# Designing a minibinder for UPF0235 protein ADN00_00080

The binder covers an exposed strand edge and the neighboring sheet face of UPF0235 protein ADN00_00080, from Chloroflexota. This surface offers backbone hydrogen bonds and small or nonpolar side chains, bordered by charged ones.

Target sequence: MKSNSPKFKDGKTGVALTVRVTPRSKKNEIVEILDDGTLKIRLTAPPLEGRANKVLIQFLAEVLSVSESRIDIVAGETGRNKLVTIEDMDAKDLQARISLALGVKKD

Starting 88-residue minibinder: GLSLEELARLLLAKLRRAGIDPKSLRAREPAGEPGVYEISISLPDFEVRIRDFPARQIFTFPASRDKDARERAKLMLRIAYKFLQSLQ

Predicted structure:
Amino acid sequence: MKSNSPKFKDGKTGVALTVRVTPRSKKNEIVEILDDGTLKIRLTAPPLEGRANKVLIQFLAEVLSVSESRIDIVAGETGRNKLVTIEDMDAKDLQARISLALGVKKD
Amino acid sequence: GLSLEELARLLLAKLRRAGIDPKSLRAREPAGEPGVYEISISLPDFEVRIRDFPARQIFTFPASRDKDARERAKLMLRIAYKFLQSLQ
Repeated sequence: MKSNSPKFKDGKTGVALTVRVTPRSKKNEIVEILDDGTLKIRLTAPPLEGRANKVLIQFLAEVLSVSESRIDIVAGETGRNKLVTIEDMDAKDLQARISLALGVKKD
Repeated sequence: GLSLEELARLLLAKLRRAGIDPKSLRAREPAGEPGVYEISISLPDFEVRIRDFPARQIFTFPASRDKDARERAKLMLRIAYKFLQSLQ
């Protein structure tokens, strides 16, 4: 079902999602979607500011199959709860891509 | 808890203190989804929407190549995010 996105100057939209990051993990992975829609993510990066954020953007770009330039962290840059924006994506498309990423079956 | 009008008024006040003066800020309850709201914040050149509040907090905004518009949208999103987190 398509969401009814408002029209903007160039007809494009962006979407924001909340992310909770656990640094110093064994691998980069999406763990789960929390009850409020927050995406729980483990990252290998140390908790140093800038490094975890860079790794998060790289990981999300890979998982969601979008350019890193479309991803920005707009709140929580120094904390583990972050607000992330993705350009040229609506909420339905984001949900589908996250579901695909979580649907990679473990053996 | 806060009424929908009180929530809208408080958020508007926080935006104005940060130097953001929206043309309108509206909160509505979409038909068929009781207790779930959409908050729309309109400026002359873009609009930000927060959907499915409080069940989910999905934000939508214009994708713009204009750096100033992007920075204003980011500031609005940051303020709205912090406000909604303070409600729990």

All structures are computed, and every verdict on binding comes from a prediction of the interface, not a measurement.

Initially, F59, F61 and A63 in binder strand 4 form backbone hydrogen bonds with target A16, G14 and K12, respectively. From binder helix 2, K74 forms a salt bridge with target D72, R78 hydrogen-bonds to the backbone of target V74, and Y81 rests against target T18, A75 and L83. Each design modifies the incumbent, the best design so far. Residues belong to the binder unless marked as the target's.

## K to R at position 74, Y to E at 81

Q: Would this design be preferred over the incumbent for engaging the target?

A: No, the incumbent is predicted to bind better. No reliable binding arrangement emerges. Arginine preserves the charge at 74, whereas glutamate replaces a ring with a charge beside nonpolar target A75 and L83. That seems the likelier problem, though neither substitution is tested alone.

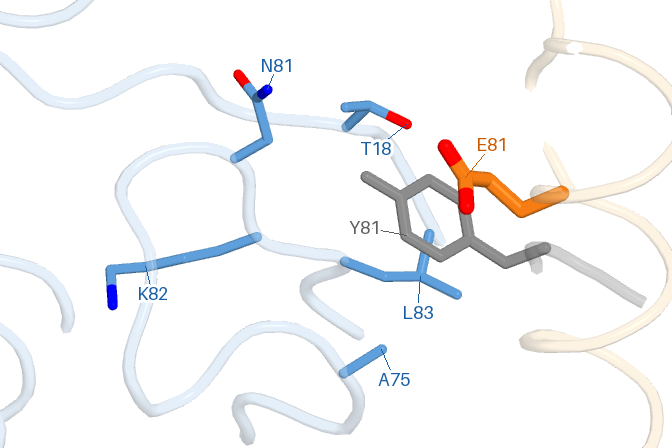
Y to E at position 81 near target T18, A75 and L83, with the old side chain gray, the new one orange and target residues blue. Only one of the repeated predictions is pictured each time, with dashes for its possible hydrogen bonds; the text goes by what most predictions agree on, which may be fewer bonds.

## R to L at position 51, R to H at 78

Q: Do these substitutions make the binder stickier?

A: No, it is predicted to be less sticky. Position 51, in strand 3, has no lasting target contact either way. H78 still meets target A75 but loses the hydrogen bond to target V74, plausibly because histidine lacks arginine's reach.

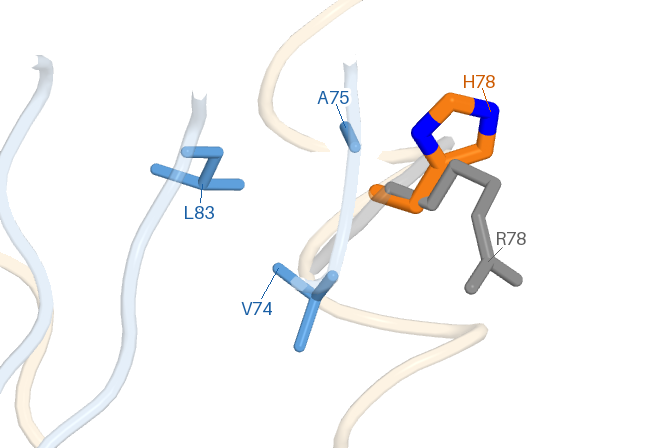
R to H at position 78, with target V74, A75 and L83.

## R to H at position 65, R to Y at 70

Q: Would dropping this design mean missing a better binder?

A: No, predicted binding is about the same, so the incumbent stays. Loop residue H65 grazes target D10, and Y70 in helix 2 leans on target E87, which arginine only brushed. R56 also meets target G37, but these additions bring no net benefit.

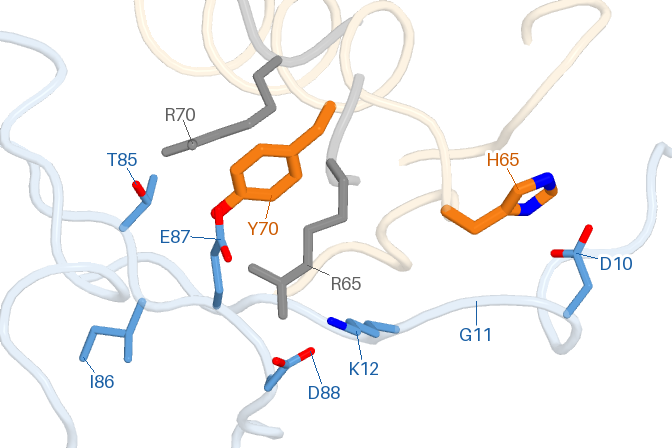
R to Y at position 70 and R to H at 65, with target D10 and E87.

## R to G at position 70, R to Y at 78

Q: How should this design rank against the incumbent?

A: Far below it in predicted binding. The complex is too uncertain to read contacts from. Tyrosine may fail to replace arginine's hydrogen bond to target V74, and flexible glycine may destabilize helix 2.

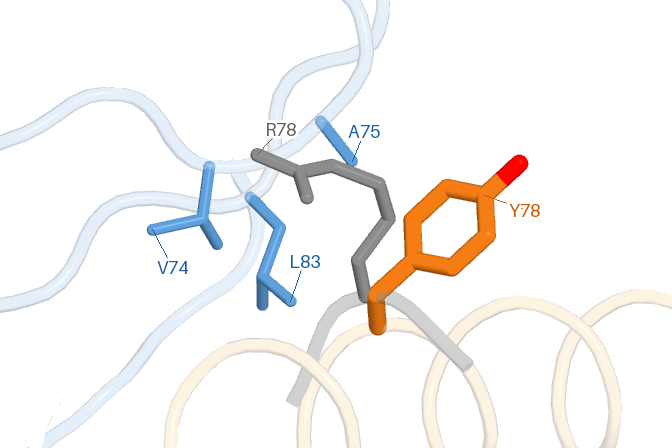
R to Y at position 78, with target V74, A75 and L83.

## R to H at position 65, R to F at 78

Q: Do these substitutions improve complementarity at the interface?

A: No, predicted binding worsens, and the binder's placement becomes uncertain. H65 appeared earlier without a net penalty, so suspicion falls on F78, whose side chain cannot donate a hydrogen bond to the target backbone.

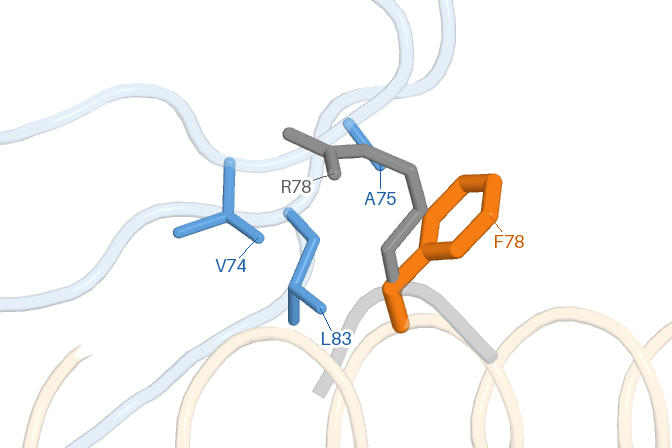
R to F at position 78, with target V74, A75 and L83.

## D to K at position 45, E to A at 47, K to I at 74

Q: Would this design be preferred over the incumbent?

A: No, the incumbent is predicted to bind far better. Without a dependable modelled complex, the cause is conjecture. Isoleucine cannot keep K74's salt bridge with target D72. Loop residue D45 had no regular contact and E47 in strand 3 only skimmed target P6 and F8, but their charge changes could also matter.

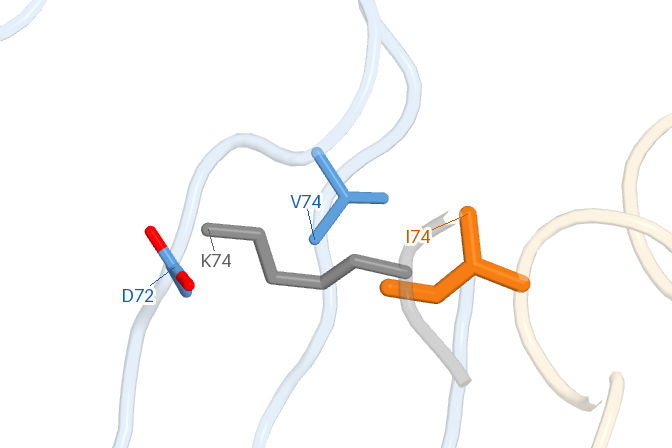
K to I at position 74, with target D72 and V74.

## R to T at position 51, F to Y at 59, A to Q at 63

Q: Is the binder stickier with these substitutions?

A: No, it is predicted to be about equally sticky. T51 stays out of contact, and Y59 keeps phenylalanine's contacts. The binder shifts, with Q63 adding hydrogen bonds to the backbones of target K9 and D88 and contact with target G14 and E87. Extra contacts need not mean a better design.

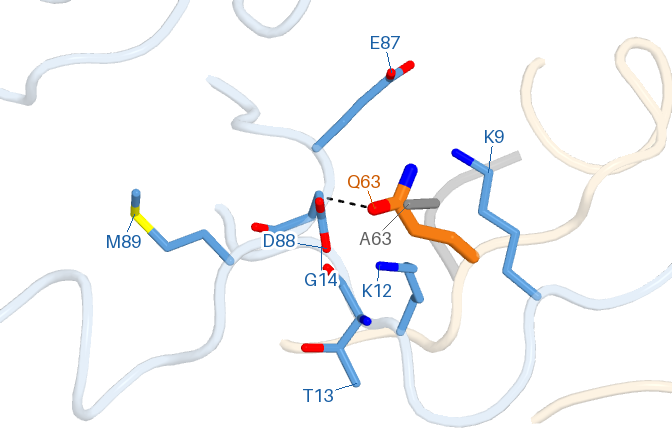
A to Q at position 63, with target K9, K12, E87 and D88.

## I to L at position 58, Y to M at 81

Q: I'm tempted to drop this design. Would I miss a better binder?

A: No, drop it; predicted binding declines. M81 retains target L83 but loses target T18 and A75, suggesting that a broad ring covers this patch better than a slender chain. L58 in strand 4 remains marginal. F61 loses target V15, while R56 and L77 gain target Q95 and L83, respectively.

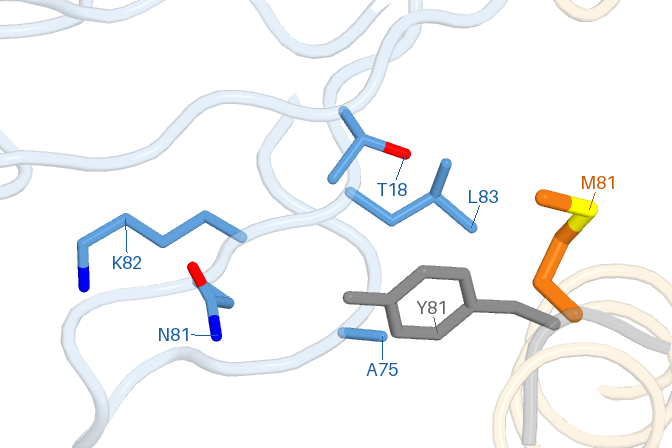
Y to M at position 81, with target T18, A75 and L83.

## R to I at position 49, F to P at 61

Q: Where does this design rank against the incumbent?

A: Below it in predicted binding, with no trustworthy placement on the target. R49 in strand 3 had no persistent contact, making proline the stronger suspect. It lacks both the backbone NH used in strand pairing and the aromatic ring that covered target G14, V15 and T85.

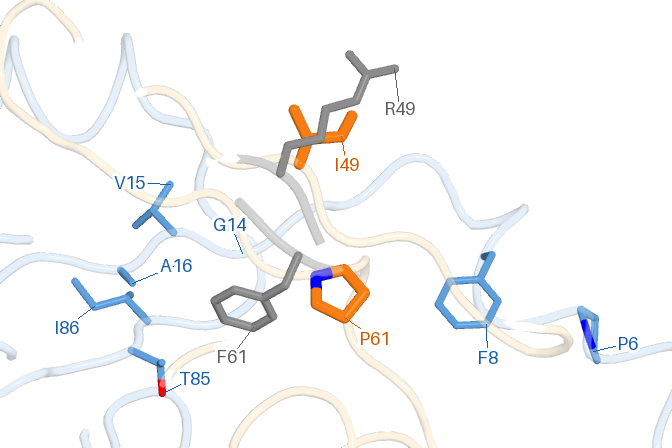
F to P at position 61 and R to I at 49, with target F8, G14, V15 and T85.

## F to A at position 46, Y to W at 81

Q: Does this pair improve complementarity with the target?

A: Yes, predicted binding improves greatly, and this becomes the incumbent. W81 hydrogen-bonds to target T18 and spreads over target A75, G76, N81, K82 and L83. Its larger ring system probably drives the gain, though A46, which gives up a faint strand 3 contact with target F8, may contribute. E47 now rests on target F8, while Q57 and Q85 hydrogen-bond to target D36 and N81, respectively.

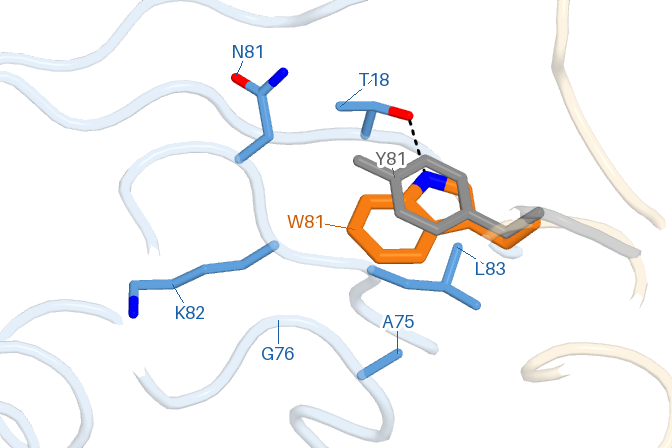
Y to W at position 81, with target T18, A75, G76, N81, K82 and L83.

## R to Y at position 49, A to W at 63, Q to H at 85

Q: Would this design be preferred over the new incumbent?

A: No, the incumbent is expected to bind far better. W63 gains a hydrogen bond to target E87, but H85 in helix 2 loses the one to target N81, and Y49 trades target F8 for target N4 and P6. Contacts of E47, F59 and W81 also thin out, so the damage may be distributed.

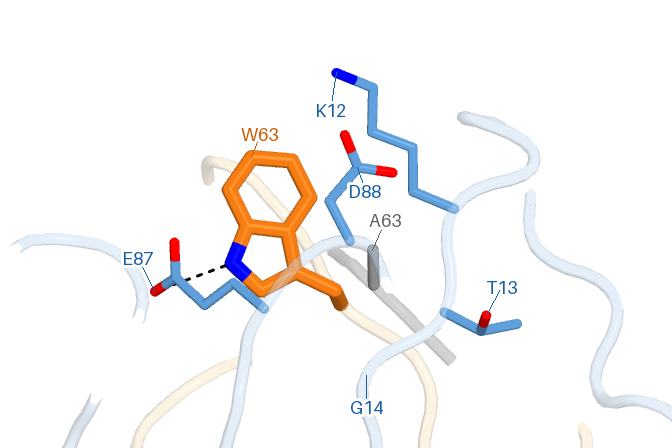
A to W at position 63, with target K12, T13 and E87.

## D to N at position 45, A to W at 63

Q: Does this pair make the binder stickier?

A: No, it is modelled as less sticky. N45 just brushes target F8, while W63 keeps its backbone pairing and again hydrogen-bonds to target E87. The contacts do not explain the decline.

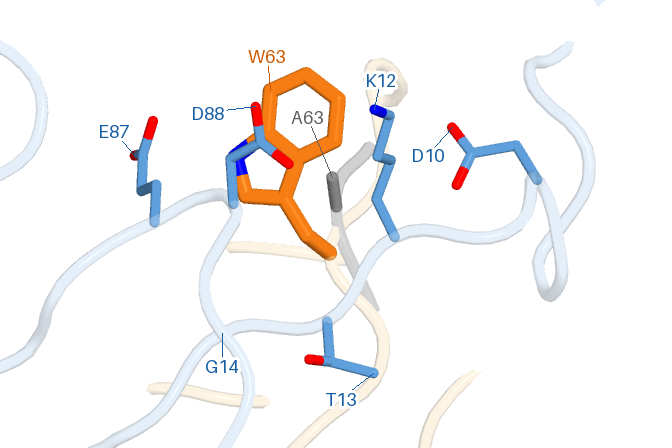
A to W at position 63, with target D10, K12, T13 and E87.

## Q to M at position 57, A to N at 63

Q: Would discarding this design mean losing a better binder?

A: No, discard it; computed binding declines. N63 adds a hydrogen bond to target D88, but loop residue M57 loses the backbone bond to target D36. Methionine has the same backbone groups, so it may alter how the loop sits.

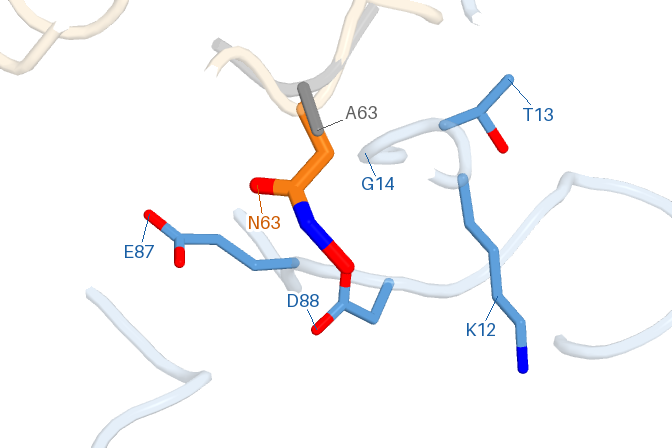
A to N at position 63, with target K12, T13 and D88.

## R to N at position 49, Q to L at 57

Q: How should this pair be ranked against the incumbent?

A: Below it in predicted binding. The shorter N49 loses target F8, and the binder shifts, with L57 pairing with target A16 instead of target D36. F59 leaves target L83. A new salt bridge from R70 to target E87 apparently cannot compensate.

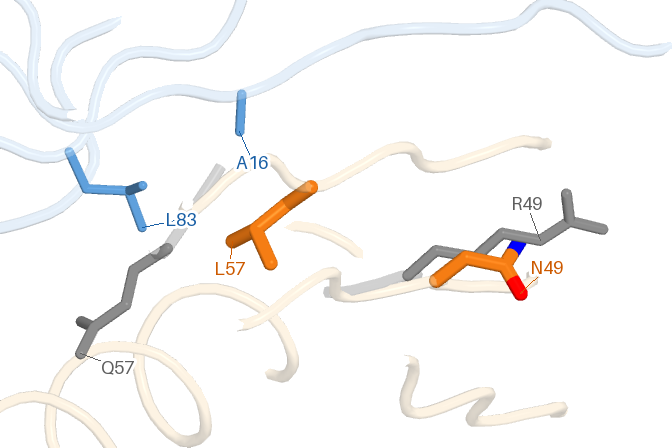
Q to L at position 57 and R to N at 49, with target A16 and L83 and the old binder overlaid on the new pose.

## P to S at position 62, A to Y at 63

Q: Do these substitutions improve the fit at the interface?

A: Yes, predicted binding improves, and both carry forward. S62 lies against target F8 and T13, and Y63 hydrogen-bonds to target E87. Removing proline may let strand 4 settle better, but the two effects are not separated. E47 gains a salt bridge with target K7, and S64 and R65 reach target F8 and D10, respectively. Q57's bond to target D36 and F59's contact with target L83 disappear.

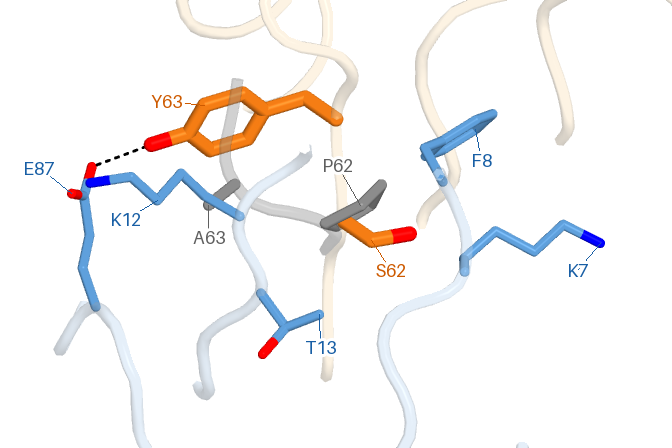
P to S at position 62 and A to Y at 63, with target F8, K12, T13 and E87.

## F to Y at position 59, S to K at 64, E to R at 71

Q: Would this design be preferred for engaging the target?

A: Yes, it is predicted to bind better and becomes the incumbent. Direct contacts do not explain why: Y59 still meets target A16, loop residue K64 still meets target F8, and R71 in helix 2 has no stable partner. Added positive charge might suit the target's acidic residues. F61 and Y63 now press against target E87, although R65 leaves target D10 and nears the similarly charged target K12.

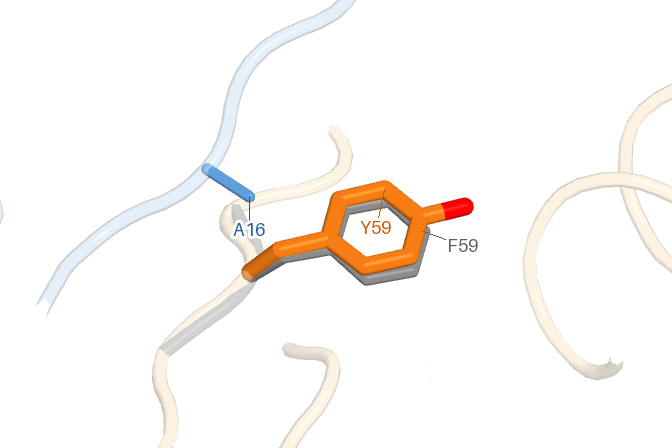
F to Y at position 59, with target A16.

## Y to F at position 63, R to K at 78

Q: Do these substitutions make the binder stickier to the target?

A: No, it is expected to be about equally sticky. F63 loses target E87, and K78 keeps target A75 but loses the hydrogen bond to target V74 and a salt bridge with target E77. K74 also releases target T85. These interactions may be dispensable here, or offset by R65 and L77 settling against target K12 and A16, respectively.

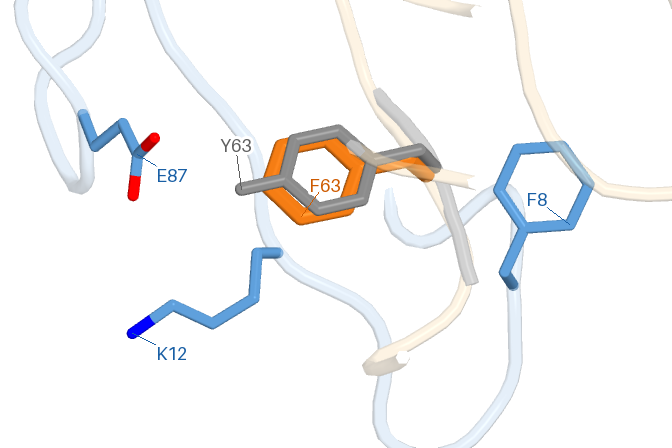
Y to F at position 63, with target F8, K12 and E87.

## R to Y at position 56, F to Y at 61

Q: If I drop this design, do I miss a better binder?

A: No, predicted binding is about the same. Loop residue Y56 hydrogen-bonds to target Q95, Y61 to target E87, and Q57 to target D36. However, R70 loses its salt bridge with target E87, so gains and losses may cancel.

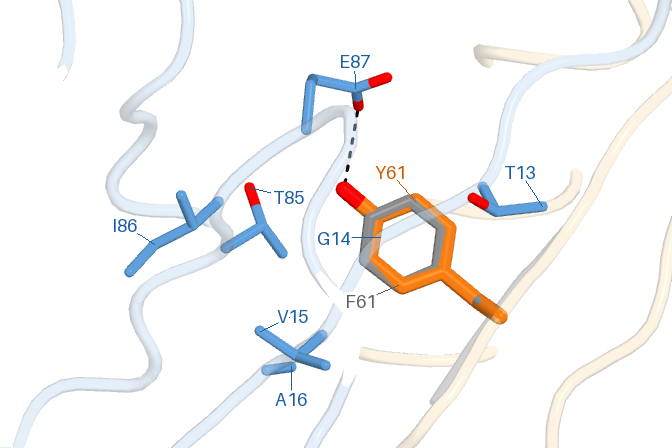
F to Y at position 61, with target G14, V15, T85 and E87.

## What this target wants from a binder

The best design carries A46, Y59, S62, Y63, K64, R71 and W81, and is predicted to bind far better than the start.

Final sequence: GLSLEELARLLLAKLRRAGIDPKSLRAREPAGEPGVYEISISLPDAEVRIRDFPARQIYTFSYKRDKDARRRAKLMLRIAWKFLQSLQ

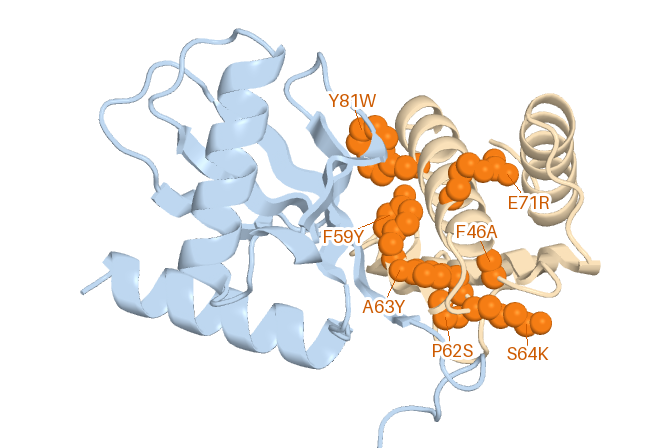
The final complex, with the target pale blue, the binder pale orange and side chains that differ from the start as orange spheres.

The predictions favor a binder strand whose positions 59, 61 and 63 pair with target A16, G14 and K12. Phenylalanine or tyrosine appears acceptable at all three, with serine at 62. A hydrogen bond from 63 to target E87 seems neither necessary nor sufficient. Nearby, E47, S62 and K64 gather around target F8.

On helix 2, they favor tryptophan at 81, spanning target T18, A75 and L83, and long, positive side chains at 74 and 78. K74 reaches target D72 and E87, while 78 appears to accept arginine or lysine.

The predictions disfavor designs with proline at 61, tryptophan or asparagine at 63, isoleucine at 74, rings at 78, glutamate or methionine at 81, or methionine or leucine at 57. Each came with other substitutions, so these individual preferences remain inferences.